# Fitting a minibinder to mouse interleukin-36 beta

How does a helix hold on to a surface where greasy side chains, charges and backbone polar groups lie side by side? Covering a hydrophobic group is usually favorable, but a polar group that loses its water needs a new partner. Our target, mouse interleukin-36 beta, poses this problem across a patch of strands and loops.

The target sequence: SSQSPRNYRVHDSQQMVWVLTGNTLTAVPASNNVKPVILSLIACRDTEFQDVKKGNLVFLGIKNRNLCFCCVEMEGKPTLQLKEVDIMNLYKERKAQKAFLFYHGIEGSTSVFQSVLYPGWFIATSSIERQTIILTHQRGKLVNTNFYIESEK

The starting minibinder, of 80 residues: MKEFRRQARELREAAKDAPPEVQKAAAELIAELLKIKSEETRMRLMSIILKEVVPSPDKEEAFEELAEELRELLRELAAQ

Co-folded model of the target and the binder:
């Protein structure tokens, strides 16, 4: 049978949610005046990069947008970008594109998303309002790599 | 503005009887936080820092780690 992406509402312990302005994804405090994006997630069927210790291998995108999370090197540094592509097209490719892959791990009641292309680098929000969602190798107290996700249907 | 000054005093008080390197780390945290333009963000970060350092059994480690973490965060964000 065919598989479709699963959709999730996302926030962190500082009640930061993700908003999209143009093609830029930023973290803002949740409020009634904010319309958060919905994360789309589909499991990758290509087994080349599987690592059971790190979590399920997934593609990540934004619901109802042709935008997917992609890890690229910018000026020698792993960086998170949104690329214009249909998540189902990534899913359907025979050889999965490593830059679009994440390990979806579970830590307690939260989710973490580690770059497959850049091991040790995680999707994160910062406690600094209106900053771009980042990729970081530091998992300290001032950045949030742990996300509460809830099914959106 | 006045709430941040109160928080800064609380942070310095947590370090006052500690060795000089802990007092330096507390001062550094305050200096780095003052580089942040948004008062709301500055106060939010200070609240997080206070919650980590006040109950810590090893204040030297807590202060030093948070000072380094904040420096790296601000450096990373400035590079965007």
């Amino acid at each position: 049978s065919s598989q479709s992406p699963r959709n999730y509402r996302v926030h962190d312990s500082q009640q930061m949610v993700w908003v999209l302005t143009g093609n830029t994804l930023t973290a803002v405090p949740a409020s009634n005046n904010v319309k958060p994006v919905i994360l789309s997630l589909i499991a990758c069927r290509d087994t080349e990069f599987q690592d059971v210790k790190k979590g399920n291998l997934v593609f990540l995108g934004i619901k109802n947008r042709n935008l997917c999370f992609c890890c690229v090197e910018m000026e020698g540094k792993p960086t998170l970008q949104l690329k214009e592509v249909d998540i189902m097209n990534l899913y359907k490719e025979r050889k999965a594109q490593k830059a679009f892959l994440f390990y979806h791990g579970i830590e307690g009641s939260t989710s973490v998303f580690q770059s497959v292309l850049y091991p040790g680098w995680f999707i994160a929000t910062s406690s600094i309002e209106r900053q771009t969602i980042i990729l970081t190798h530091q998992r300290g107290k001032l950045v949030n790599t742990n996300f509460y996700i809830e099914s959106e249907k | 503005m006045k709430e941040f000054r109160r928080q800064a005093r609380e942070l310095r008080e947590a370090a006052k009887d500690a060795p000089p390197e802990v007092q330096k780390a507390a001062a550094e945290l305050i200096a780095e936080l003052l580089k942040i333009k948004s008062e709301e963000t500055r106060m939010r970060l200070m609240s997080i820092i206070l919650k980590e350092v006040v109950p810590s059994p090893d204040k030297e480690e807590a202060f030093e780690e948070l000072a380094e973490e904040l420096r790296e965060l601000l450096r990373e964000l400035a590079a965007q």

Every structure and outcome here is computed, with a prediction standing in for an experiment. Each design makes changes to the template, meaning the best binder so far.

## 1. T41G and L45I

On binder helix 3, T41 rests against target I128, and L45 against target S127 and L142. Would T41G with L45I make the binder better?

Probably not; the prediction looks unchanged, and the template stays. G41 only grazes the target loop, while I45 meets target I128 and L142, and binder R44 gains a hydrogen bond to the backbone of target E129. Gains and losses may cancel.

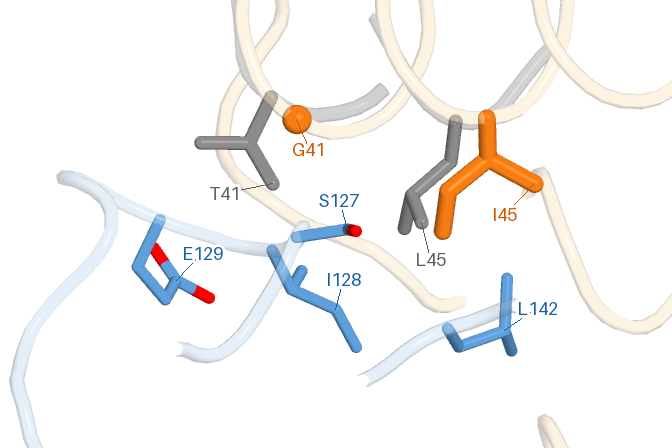
L45I and T41G near target S127, I128, E129 and L142, with the old binder laid onto the new pose, old side chains gray, new ones orange and target residues blue. Throughout, dashed lines are the polar contacts of just the one model drawn; the text counts only contacts that most of the models share.

## 2. E52T, E69D and E76W

Binder E52, on helix 3, touches target K141. On helix 4, E69 hydrogen-bonds to the backbone of target K141 and L142, and E76 forms a salt bridge with target K77. Should we expect E52T, E69D and E76W to leave binding intact, or alter it?

Alter it, for the worse, in the prediction. T52 and D69 keep similar partners, but W76 gives up the salt bridge to lie against a patch including target Q131 and I134. Its bulk may shift the binder, though no single change can be blamed. None is kept.

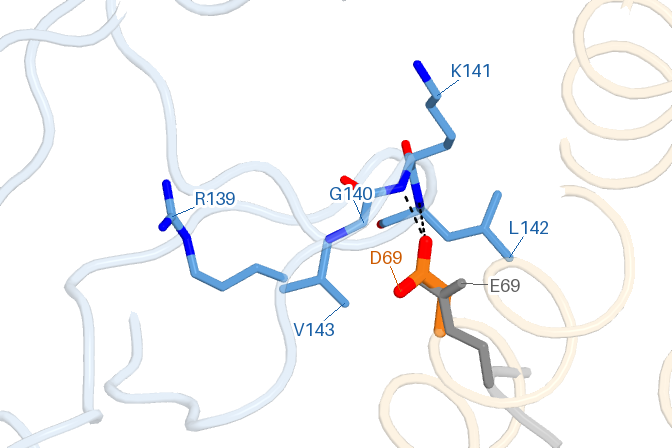
E69D beside the target loop from R139 to V143.

## 3. E69H, E76A and L77Q

Binder E69 and E76 still hold the target backbone and target K77, respectively, while binder L77 leans on target I128 and Q131. Would E69H, E76A and L77Q be a gain or a loss for binding?

A large predicted loss, so the template stands. The binder cannot be placed reliably, leaving no new contacts to interpret. Replacing three interacting side chains on helix 4 plausibly removes too much at once.

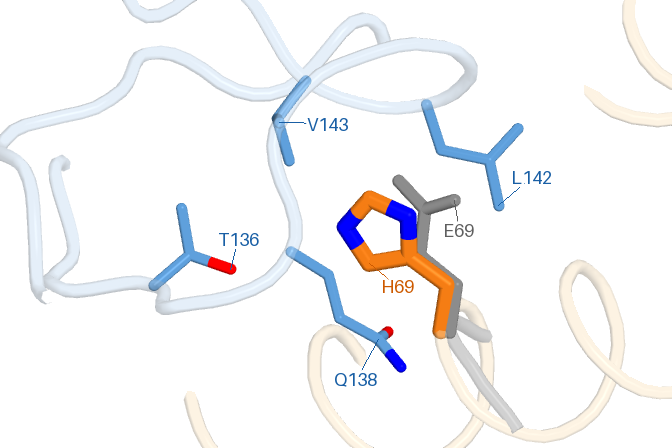
E69H near target T136, Q138, L142 and V143, with the old binder laid onto the new pose.

## 4. T41D, R75E and E76Q

Binder T41 touches target I128, R75 on helix 4 has no steady partner, and E76 pairs with target K77. Would T41D, R75E and E76Q improve the binder?

Probably, yes, and this becomes the template. D41 hydrogen-bonds to the backbone of target E129 despite their like charges, E75 brushes target K77, and Q76 hydrogen-bonds to target T136. Moving the negative charge from 76 to 75 may suit the lysine while freeing 76 for other partners, but the three changes share the credit.

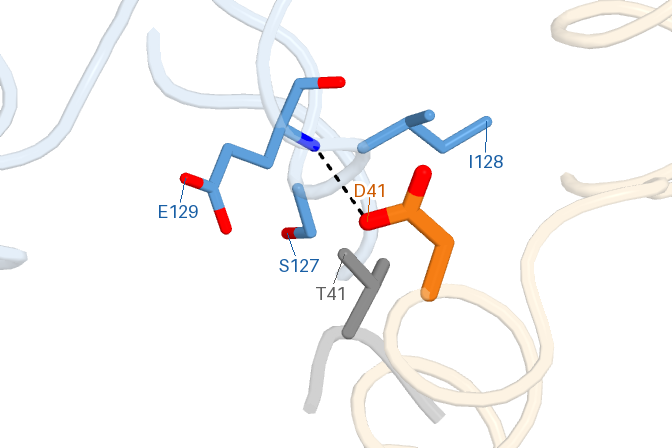
T41D beside target S127, I128 and E129.

## 5. Q80S

The binder's terminal residue, Q80, hydrogen-bonds to target T132. Should we expect Q80S to leave binding intact, or shift it?

Leave it intact, as modelled; the template keeps Q80. Serine only skims target T132 and I134, and binder Q76 loses target T136, while binder I49 reaches target L142. The terminal hydrogen bond seems dispensable in this template.

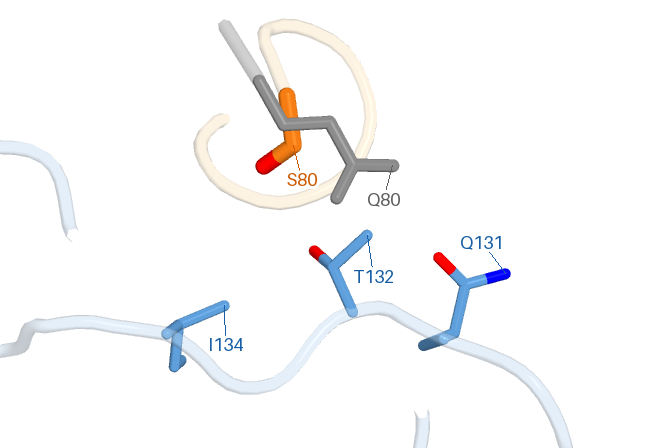
Q80S near target Q131, T132 and I134.

## 6. M43L and R44K

On helix 3, M43 makes no lasting target contact, while R44 bonds to the backbone of target S127 and forms a salt bridge with target E129. Would M43L with R44K be a gain or a loss?

A predicted gain, and both changes enter the template. L43 stays clear of the target, and K44 keeps the backbone bond without the salt bridge. Farther away, binder Q76 and Q80 gain hydrogen bonds to the backbone of target P78 and L80, respectively. The benefit may come from a reseating of helix 4, which we cannot assign to either change alone.

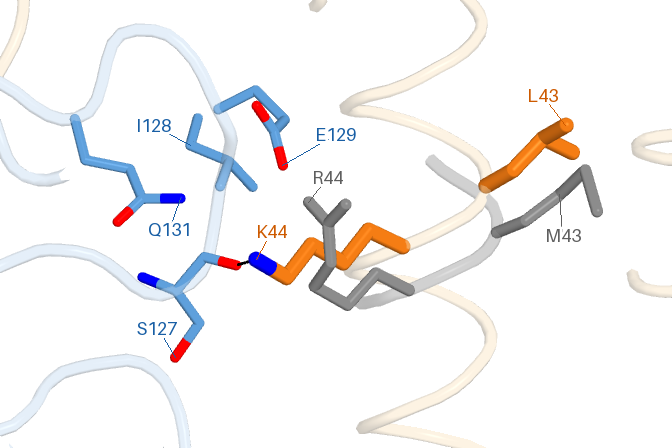
R44K and M43L with target S127, I128, E129 and Q131.

## 7. E52H and P55G

Binder E52 lies against target K141, and P55 sits in a loop with no steady target contact. Would E52H and P55G make the binder better?

Probably not; it looks slightly worse, and neither is kept. H52 still touches target K141, and G55 finds no partner. Losing a negative charge near the lysine, or loosening the loop with glycine, might account for the small cost.

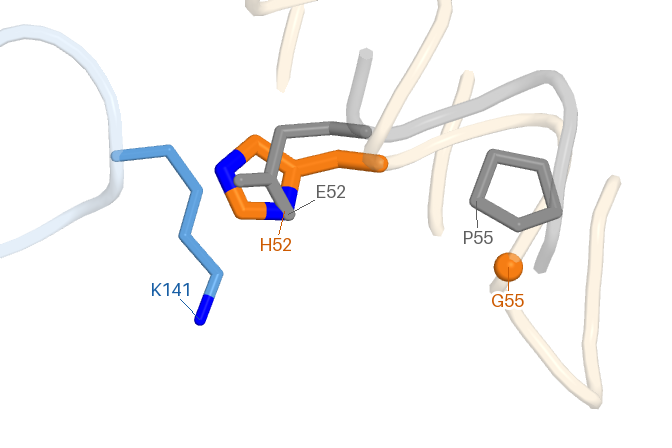
E52H and P55G with target K141.

## 8. E40N, D41W and Q76F

Binder E40 has no regular partner, and D41 contacts target I128 and the E129 backbone. Binder Q76 now bonds to the backbone of target P78 and L135, beside target W121. Should we expect E40N, D41W and Q76F to preserve binding, or alter it?

Alter it, greatly for the worse: the prediction yields no trustworthy arrangement, and the template stays. Phenylalanine cannot make glutamine's side-chain hydrogen bonds, and tryptophan may crowd the target loop, but both explanations are conjecture.

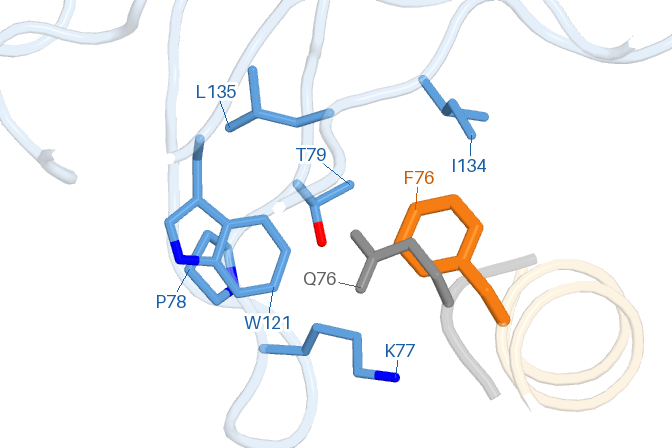
Q76F among target K77, P78, T79, W121, I134 and L135.

## 9. L45V

Binder L45 sits against target I128. Would the smaller side chain of L45V be a gain or a loss?

Neither one, by the prediction, so L45 remains. Valine still reaches target I128, and binder I48 picks up target L142. Taken with the earlier isoleucine, this suggests that position 45 accepts several branched hydrophobic shapes.

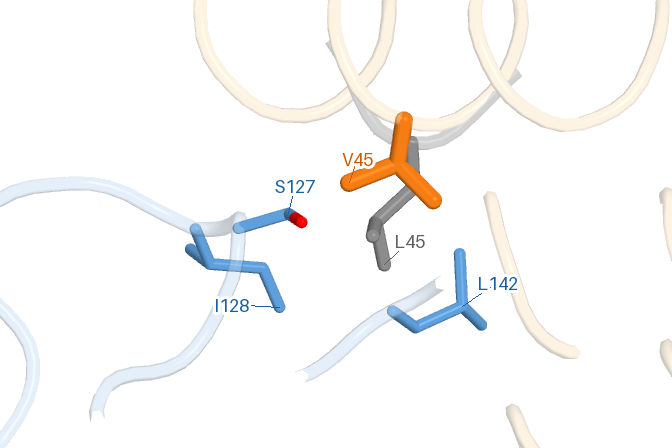
L45V near target S127, I128 and L142.

## 10. D41Y

Binder D41 touches target I128 and bonds to the backbone of target E129. Would D41Y give us a better binder?

Probably not; it looks worse and is dropped. Tyrosine keeps both interactions and adds a hydrogen bond to target R130, and new salt bridges appear elsewhere. These contacts do not explain the loss; perhaps fitting a large ring beside this loop costs more than it returns.

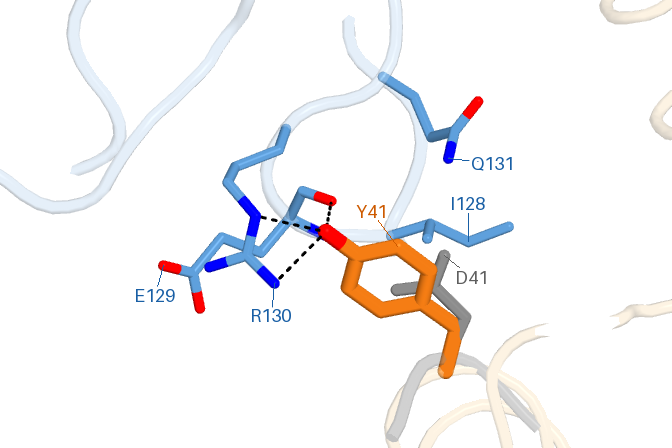
D41Y beside target I128, E129, R130 and Q131.

## 11. D41G

Take the same D41, against target I128 and E129, and remove its side chain. Should we expect D41G to leave binding intact, or alter it?

Alter it, for the better, as computed, and G41 joins the template. Glycine scarcely reaches target I128, but binder Q76 gains contact with target I134, and binder L77 with target Q131. Removing an acid near target E129 may let the binder settle. That would fit design 1, where glycine replaced an uncharged threonine, alongside L45I, without benefit.

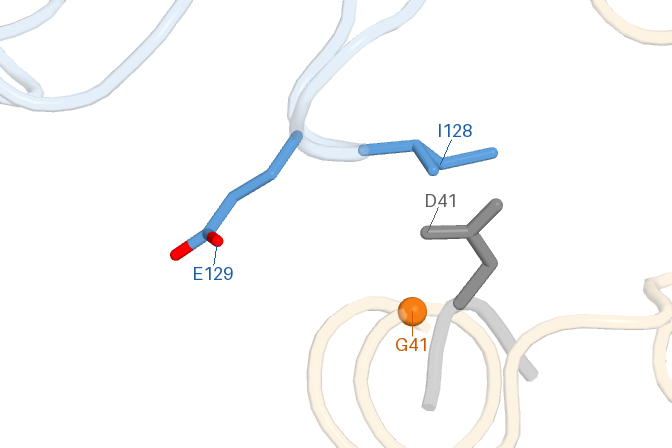
D41G beside target I128 and E129.

## 12. E40Y

On helix 3, E40 now lies near the like charge of target E129. Would E40Y be a gain or a loss?

A predicted loss, so E40 stays. Tyrosine lies against target E129, but binder Q76 loses its bonds to the backbone of target P78 and L135 and turns to target T136. Any local relief seems outweighed by the disturbance to helix 4.

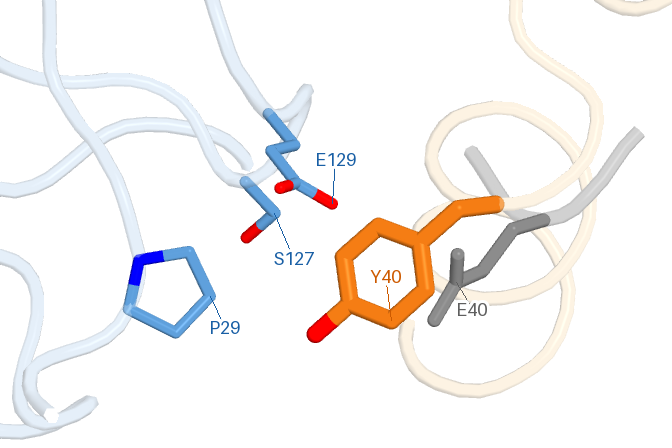
E40Y near target P29, S127 and E129.

## 13. G41T and Q76E

Binder G41 just brushes target I128, while Q76 bonds to the backbone of target P78 and L135. Would G41T and Q76E make the binder better?

Probably not; it looks far worse, and the template holds. T41 rests on target I128, E76 moves to target T136, and binder Q80 loses its bonds to the backbone of target L80 and I133. Glutamine's amide can donate hydrogen bonds to backbone carbonyls, whereas a charged carboxylate cannot. That is a likely cause, though T41 may contribute.

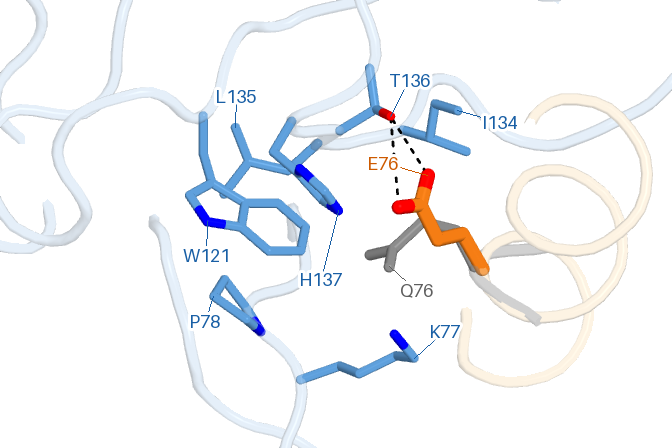
Q76E among target P78, W121, I134, L135 and T136.

## 14. E68H

On helix 4, E68 makes only glancing contact with target Q138. Should we expect E68H to leave binding intact, or shift it?

Leave it intact, in the prediction, and E68 is retained. Histidine hydrogen-bonds to target Q138, and binder K44 regains the backbone of target S127. Such bonds may do little more than replace bonds to water.

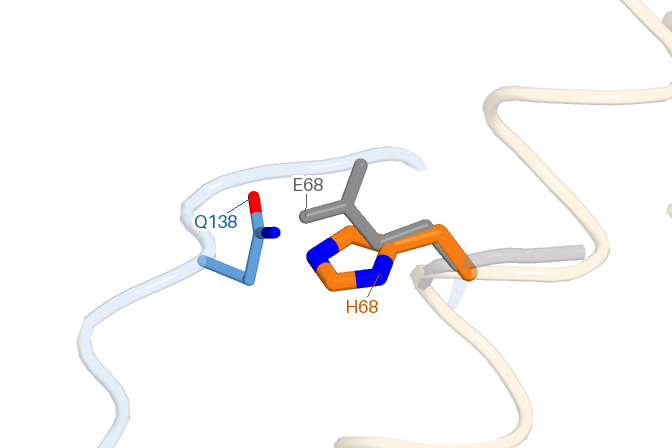
E68H beside target Q138.

## 15. E75R and Q76E

Binder E75 forms a salt bridge with target K77, and Q76 links the backbone of target P78 and L135. Would E75R with Q76E be a gain or a loss?

A large predicted loss, and neither is kept. R75 puts positive charge beside target K77. E76 takes over the salt bridge and bonds to target T136, but abandons the backbone. A salt bridge from 76 apparently cannot make up for what this pair gives away.

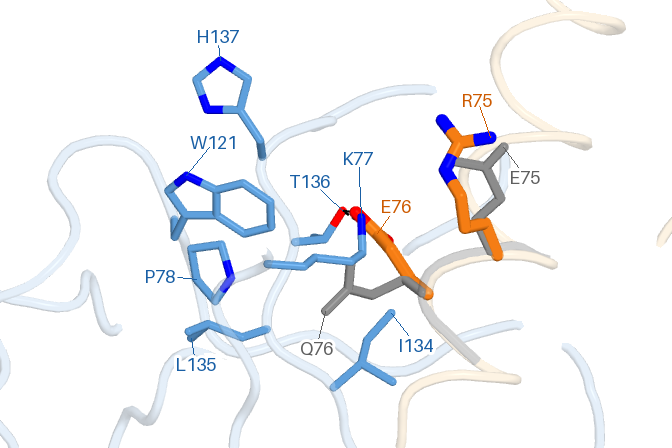
Q76E and E75R near target K77, P78, L135 and T136.

## What this target wants

The best binder is design 11, predicted to be far better than the start, with a confidently modelled interface. It carries T41G, M43L, R44K, R75E and E76Q.

Its sequence: MKEFRRQARELREAAKDAPPEVQKAAAELIAELLKIKSEEGRLKLMSIILKEVVPSPDKEEAFEELAEELRELLEQLAAQ

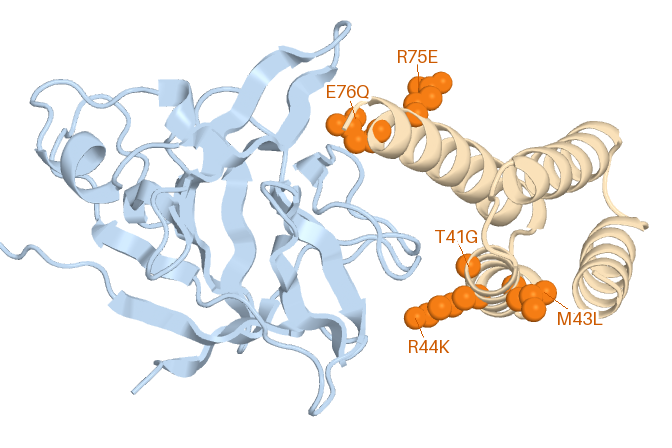
The whole final complex, with the target pale blue, the binder pale orange and side chains that differ from the start as orange spheres.

The predictions favor a hydrophobic center flanked by hydrogen bonds to the target backbone. Binder L45, I48, L66 and L70 gather around target L142, and L45, where valine also serves, covers target I128. Binder E69 holds the backbone of target K141 and L142, with binder E52 against that lysine. Toward the end of helix 4, the favored pair is an acid at 75 for target K77 and a neutral amide at 76 for the backbone of target P78 and L135, with binder Q80 adding backbone bonds nearby. Positions 52, 69, 75 and 76 are only ever changed in combination, so their individual roles remain inferences, as do those of the favored L43 and K44.

Beside target I128 and E129, the predictions prefer glycine at binder position 41 to aspartate, and disfavor aromatic rings at 40 or 41. They also disfavor every design that replaces E69 or takes the glutamine away from 76, even when new contacts appear in exchange.